Interviewer: Which surface does this minibinder cover on elongation factor P hydroxylase from Gammaproteobacteria?

The target: MTHQYPDIIDIFNQTFFESFNTKLELGADEPIYLPADEEIPHHRIVFARGFYASALHEIAHWCVAGPERRLLEDFGYWYEPDGRTESVQAEFEKVEIRPQAYEWIIATSAGFPFNVSCDNLHGDFEPDRLAFMNKVHSEVMGIFEAGLPPRVKMLSEALRSFYDVEPLCTSQFIVK

The starting binder: MNLFQRARKIFRENKDLSPFERYMKVKKVVEELEEKGEISEDVAIDLHIYAMRIMGVIKDEDQ

Predicted structure:
């Protein structure tokens, strides 16, 4: 099974352009969300560097964003030049639980491997990756209990159809 | 003014505080609104993410 970013662009746009006036596109070095304006009358999710995982990460954040936030320009990157302190890292991880739970469900729907994103490359504080992964996993379990959010469900169905992936079940979501 | 504009206003009005301290002020407002049932959990999470991204754009030394 091959994962190429043009395919995720086509799948996303077929799924969401008519219903949400939103397109996914490849950008340069930094991700961004751009609401529709007079020059480009549709919203754009811009992912960076042509990595399939980068596209899924930005899509997942879009799936969390409510209607009011989707009217605003939004930057998709988080970077601290001197790294994050322990207190800032703790807050970063709290806000990232739901987006990364969505990302895990989306990735699994495409038959694509998932890894949590909690690195603190320039800081003195080392994140506990396994503890964060367990929190994301708990969120996934709760999402299956409550039912997939509408945009996640729509995309999951489209991805599973394209990649010939079986219906999802909780046993596929394993902390390693 | 919607709650996302209010979050930006808190950042603008508290430039004497570090970006993280401003984030924490937004977080406190969001938690109070959620506790009172004035916003849903989904909206609260959305606002926390937005405030975190504002904080990430602002440089401490440029204030």
């Amino acid at each position: 099974m091959t994962h190429q970013y043009p395919d995720i662009i086509d799948i996303f746009n077929q799924t969401f352009f008519e219903s949400f006036n939103t397109k996914l596109e490849l950008g340069a070095d930094e991700p961004i969300y751009l609401p529709a304006d007079e020059e480009i009358p549709h919203h754009r999710i811009v992912f960076a560097r042509g990595f399939y995982a980068s596209a899924l990460h930005e899509i997942a954040h879009w799936c969390v964003a409510g209607p009011e936030r989707r009217l605003l320009e939004d930057f998709g990157y988080w970077y601290e030049p001197d790294g994050r302190t322990e207190s800032v890292q703790a807050e970063f991880e709290k806000v990232e639980i739901r987006p990364q739970a969505y990302e895990w469900i989306i990735a699994t729907s495409a038959g694509f491997p998932f890894n949590v994103s909690c690195d603190n490359l320039h800081g003195d504080f080392e994140p506990d990756r396994l503890a964060f992964m367990n929190k994301v996993h708990s969120e996934v379990m709760g999402i299956f209990e409550a039912g997939l959010p509408p945009r996640v469900k729509m995309l999951s169905e489209a991805l599973r159809s394209f990649y010939d992936v079986e219906p999802l079940c909780t046993s596929q979501f394993i902390v390693k | 003014m919607n709650l996302f504009q209010r979050a930006r206003k808190i950042f603008r009005e508290n430039k004497d505080l570090s970006p993280f301290e401003r984030y924490m002020k937004v977080k406190k407002v969001v938690e109070e609104l959620e506790e009172k049932g004035e916003i849903s959990e989904d909206v609260a999470i959305d606002l926390h993410i937005y405030a975190m991204r504002i904080m990430g754009v602002i440089k401490d030394e440029d204030q």

Designer: It covers two helical stretches and the loop between them. Binder helix 3 runs across target R98, V95, R69 and F75, helix 2 meets target E91, and helix 1 reaches target E68 and L72. All structures and binding outcomes here come from computation, and none is measured.

Interviewer: Substitutions always name binder residues, and each mutant faces the incumbent, the best design so far. What about F4D+I45R+M52W? F4 touches target E68, R69 and L72; I45 touches R98; M52 touches W78, E91 and V95.

Designer: The predicted effect is strongly negative, with no reliable pose. Like charges beside target E68 and R98, or crowding by tryptophan, could each contribute.

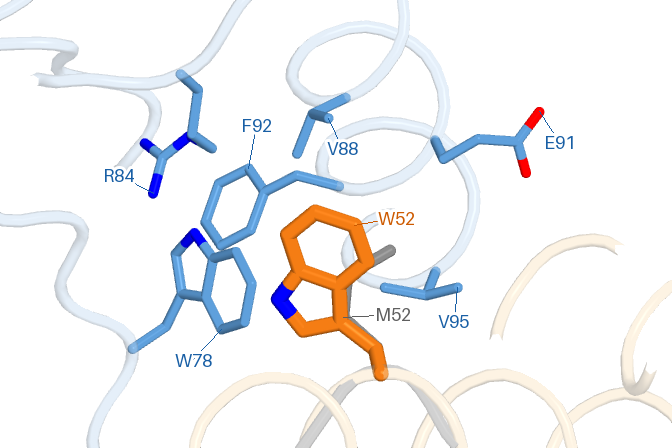
M52W overlaid on the earlier pose near target W78, E91 and V95, with the old side chain gray, the new orange and target residues blue. The close-ups each come from a single predicted structure, whose polar contacts are dashed; the text counts only contacts that most of the models share.

Interviewer: And I49V+D60K? I49 rests against target R69, V95 and P99, while D60 has no steady partner.

Designer: The predicted effect is positive, making this the incumbent. V49 keeps target V95, and K60 forms a salt bridge with target E30. Reversing that charge plausibly helps, though the smaller valine may also matter.

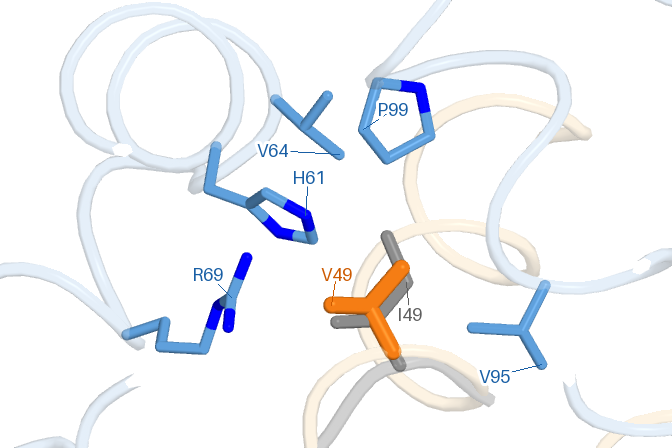
I49V beside target R69, V95 and P99.

Interviewer: How about F11M+E34Y+V57A? Of these, only V57 steadily touches the target, at F75.

Designer: All three carry forward into a new incumbent, because the predicted effect is positive. A57 still meets target F75, M11 and Y34 stay off the interface, and small contacts shift elsewhere. None of that clearly explains the gain.

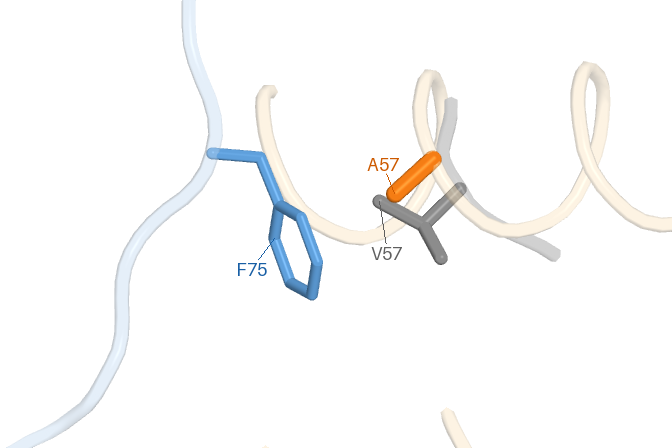
V57A beside target F75.

Interviewer: Take R22L+Y50F+A57Y. R22 has no steady partner, A57 touches target F75, and Y50 lies against R69, L72 and D74, hydrogen-bonding to E73's backbone.

Designer: Here the predicted effect is strongly negative, and no dependable pose emerges. Phenylalanine lacks the hydroxyl and tyrosine adds bulk at 57, but the cause is unresolved.

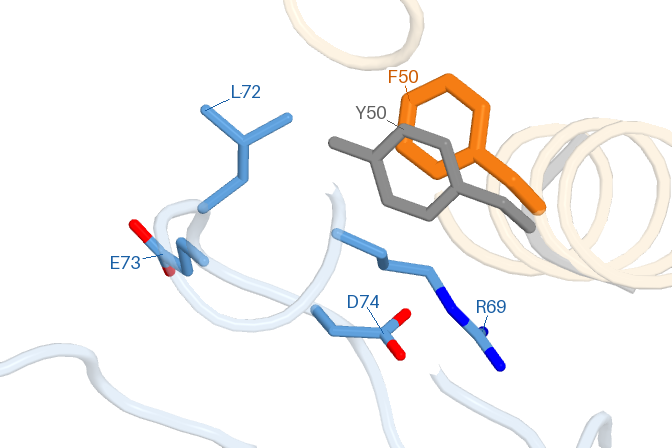
Y50F overlaid on the earlier pose near target R69, L72, E73 and D74.

Interviewer: What of F4L+Q5E? F4 now touches target E68 and R69, and Q5 touches L72.

Designer: It has a negative predicted effect. L4 keeps both partners, while E5 lets go of target L72. A smaller side chain at 4, or added charge near an acidic surface, may be responsible.

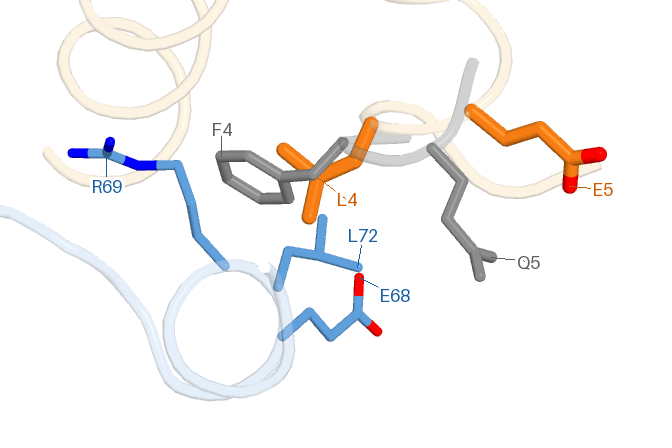
F4L and Q5E beside target E68, R69 and L72.

Interviewer: And F4N+I45W, changing the ring on target E68 and R69 and the isoleucine on R98?

Designer: The predicted effect is strongly negative. Yet N4 hydrogen-bonds to target R69's backbone, and W45 spreads over V95, I97 and R98. Extra contacts may not repay the loss of the phenyl ring or the cost of fitting tryptophan.

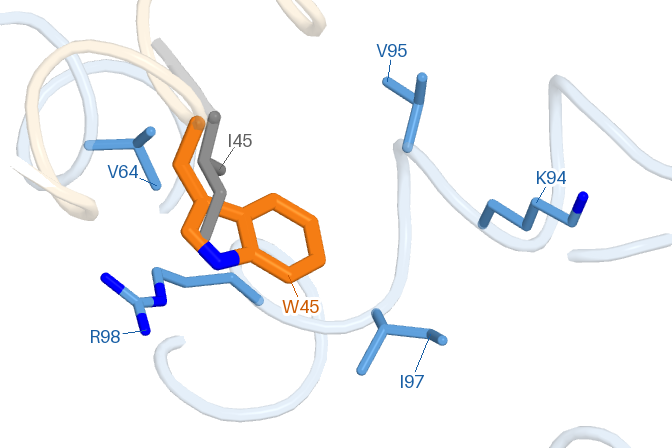
I45W beside target V95, I97 and R98.

Interviewer: Consider F4N+R12W+R53V. F4 changes as before, and R12 grazes target F75. R53 forms salt bridges with target E58 and D74, hydrogen-bonds to H61 and F75's backbone, and touches G76.

Designer: Its predicted effect is strongly negative, leaving the pose uncertain. Valine cannot reproduce that polar network, although F4N is also suspect.

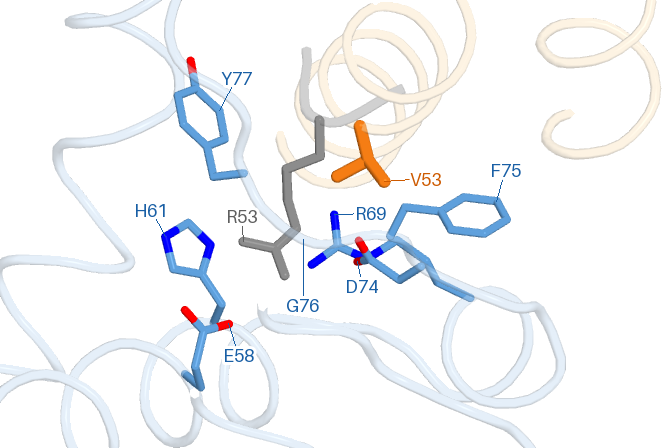
R53V beside target E58, H61, D74 and F75.

Interviewer: What about R53P+A57Y+Q63N? R53 holds that network, A57 meets target F75, and Q63 touches P81.

Designer: The predicted effect is negative. P53 touches only target W78, Y57 stays on F75, and N63 comes away. The missing salt bridges probably cost something, but a pose survives without this arginine.

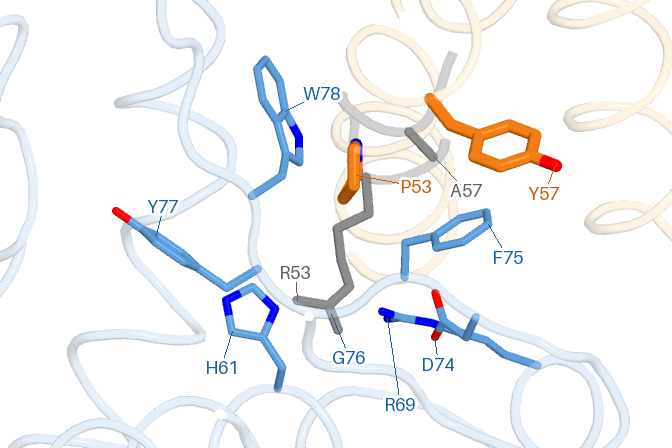
R53P and A57Y beside target H61, D74, F75 and W78.

Interviewer: And K27F+D42L+M52Q? K27 pairs with target E91, D42 pairs with R98, and M52 now lies against E91, F92 and V95.

Designer: A strongly negative effect is predicted, without a trustworthy pose. Removing salt bridges while putting a polar amide on a largely hydrophobic patch offers several possible causes.

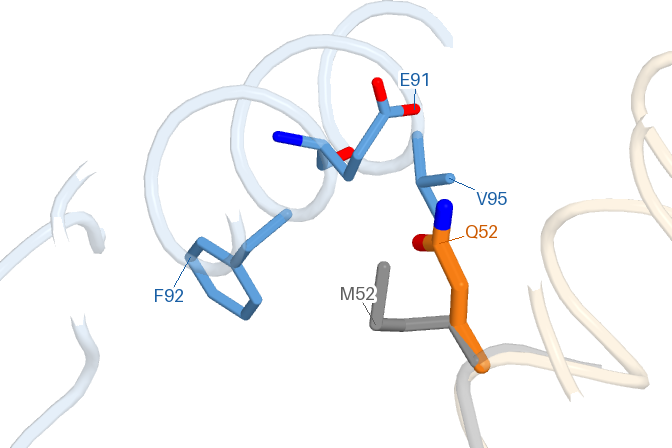
M52Q overlaid on the earlier pose near target E91, F92 and V95.

Interviewer: How does I54V+A57V fare? I54 has no steady partner, and A57 touches target F75.

Designer: The predicted effect is about neutral, so the incumbent stays. V54 remains off the interface and V57 meets target F75. Either small side chain seems acceptable at 57, which weakens V57A as an explanation for the earlier gain.

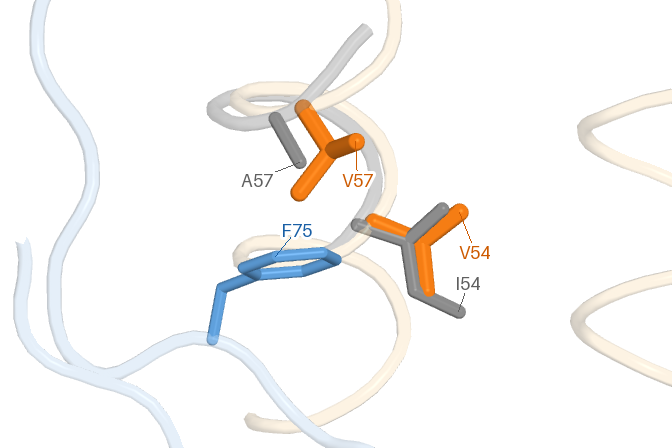
A57V and I54V, with target F75.

Interviewer: And F4I+Q63K, where F4 touches target E68 and R69, and Q63 touches P81?

Designer: Negative is the predicted effect here. I4 keeps both partners and K63 gains a salt bridge with target D82, but binder Q5 loses target L72. Perhaps isoleucine seats helix 1 less well than a flat ring.

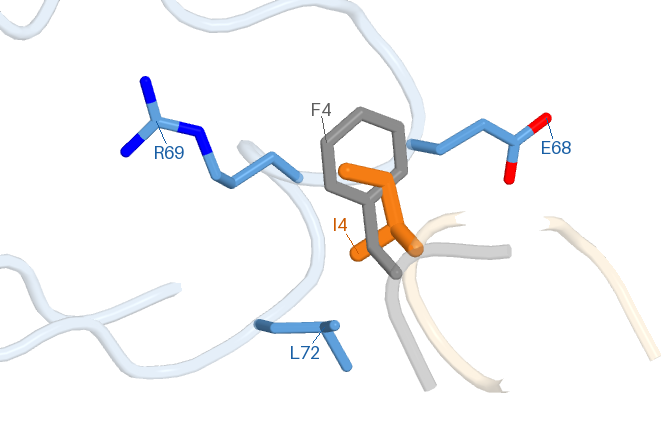
F4I beside target E68, R69 and L72.

Interviewer: What about Y50R+R53W+Q63R? Y50 covers target R69, L72 and D74; R53 bridges E58 and D74; Q63 touches P81.

Designer: The predicted effect is strongly negative, and the placement becomes unreliable. Arginine at 50 could repel target R69, while tryptophan at 53 cannot pair with the acids.

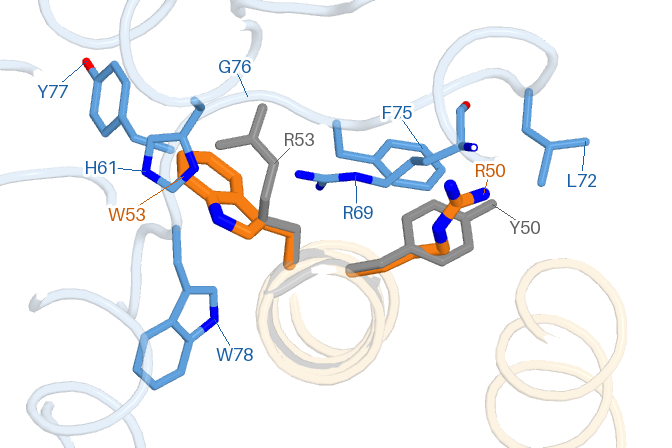
R53W and Y50R overlaid on the earlier pose near target H61, R69, L72 and F75.

Interviewer: Take D46L+Y50D+A57W. D46 touches target A65, hydrogen-bonds to G66's backbone and pairs with R69. Y50 also lies on R69, and A57 on F75.

Designer: This brings a strongly negative predicted effect and no credible pose. Leucine cannot make those polar bonds, aspartate would approach target D74, and tryptophan may crowd F75.

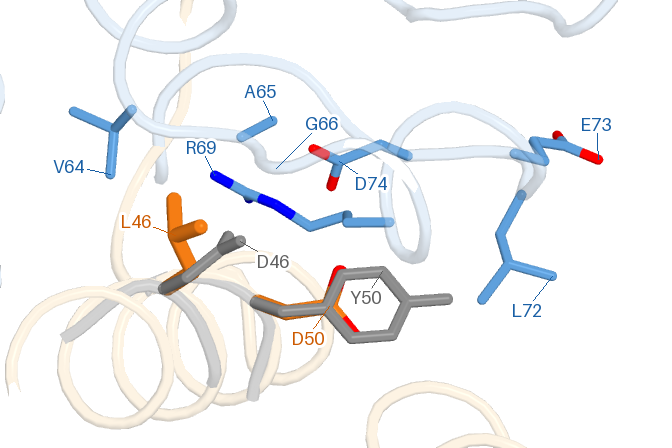
D46L and Y50D overlaid on the earlier pose near target G66, R69 and D74.

Interviewer: And L3Q+E41I+Y50S? L3 brushes target E68, E41 pairs with R98, and Y50 spans R69, L72 and D74.

Designer: The predicted effect is strongly negative, with the pose unresolved. Serine probably cannot cover the ring's footprint, and isoleucine forfeits a salt bridge.

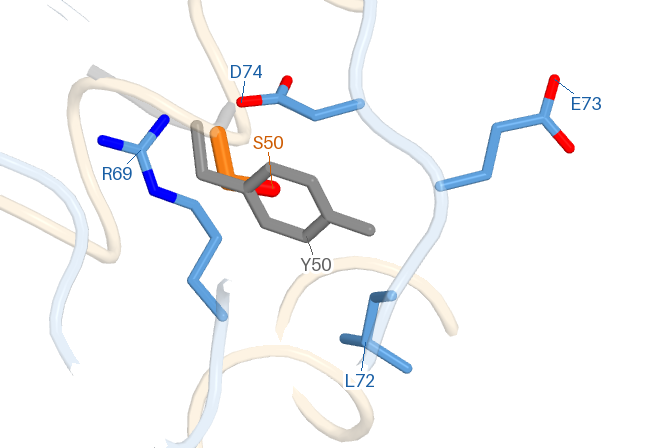
Y50S overlaid on the earlier pose near target R69, L72 and D74.

Interviewer: How about F4L+D42V, altering the contact with target E68 and R69 and the salt bridge to R98?

Designer: For this pair the predicted effect is strongly negative, and no firm pose appears. F4L did less harm alongside Q5E, which suggests that losing the acid at 42 matters.

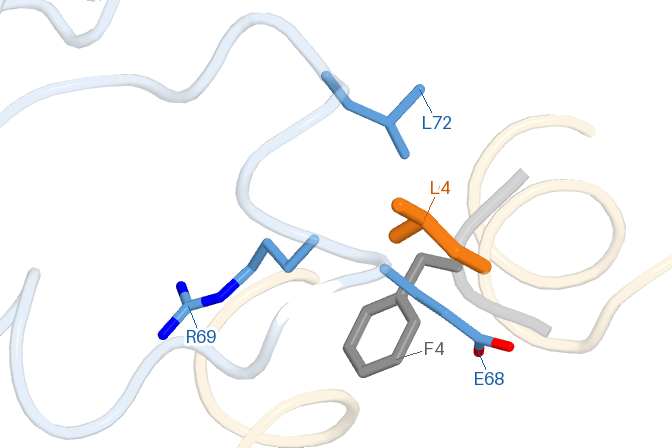
F4L overlaid on the earlier pose near target E68, R69 and L72.

Interviewer: And F20W+Y50F+K60P? F20 touches target S87, V88 and E91; Y50 packs around R69 and hydrogen-bonds to E73's backbone; K60 pairs with E30.

Designer: The predicted effect is roughly neutral, leaving the incumbent in place. W20 and F50 keep their packing partners, and P60 moves to target P81. Binder G56 gains a backbone hydrogen bond with target Y79, while E41 loses R98. Neither Y50's hydroxyl nor K60's salt bridge appears essential, though gains may offset losses.

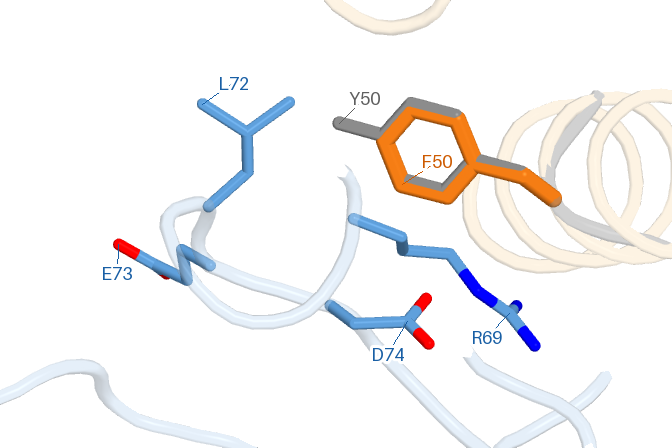
Y50F beside target R69, L72, E73 and D74.

Interviewer: Which design is best overall?

Designer: The one combining I49V+D60K with F11M+E34Y+V57A. It is predicted to bind far better than the start, with a confidently modelled interface.

Its sequence: MNLFQRARKIMRENKDLSPFERYMKVKKVVEELYEKGEISEDVAIDLHVYAMRIMGAIKKEDQ

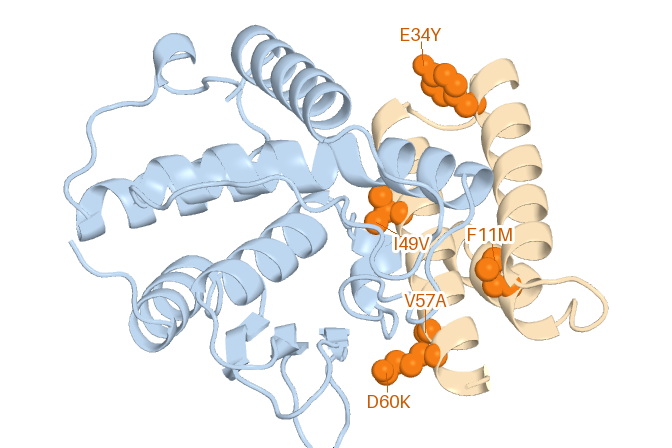
The final complex, with the target pale blue, the binder pale orange and side chains differing from the start as orange spheres.

Interviewer: So what does this target want from a binder?

Designer: Substitutions came in groups, so individual preferences are inferred. The predictions favor complementary charges along binder helix 3: acids at 42 and 46 facing target R98 and R69, probably another at 41, and arginine at 53 reaching E58 and D74. Lysines suit 27, opposite target E91, and 60, opposite E30, though the latter seems replaceable.

They also favor aromatic rings at binder 4, 20 and 50, with isoleucine at 45, valine at 49 and methionine at 52 around target V95 and R98. Alanine or valine suits 57, against target F75. They disfavor replacing F4, removing the ring at 50, trading the central salt bridges for hydrophobic side chains, and adding bulk at 45, 52 or 57.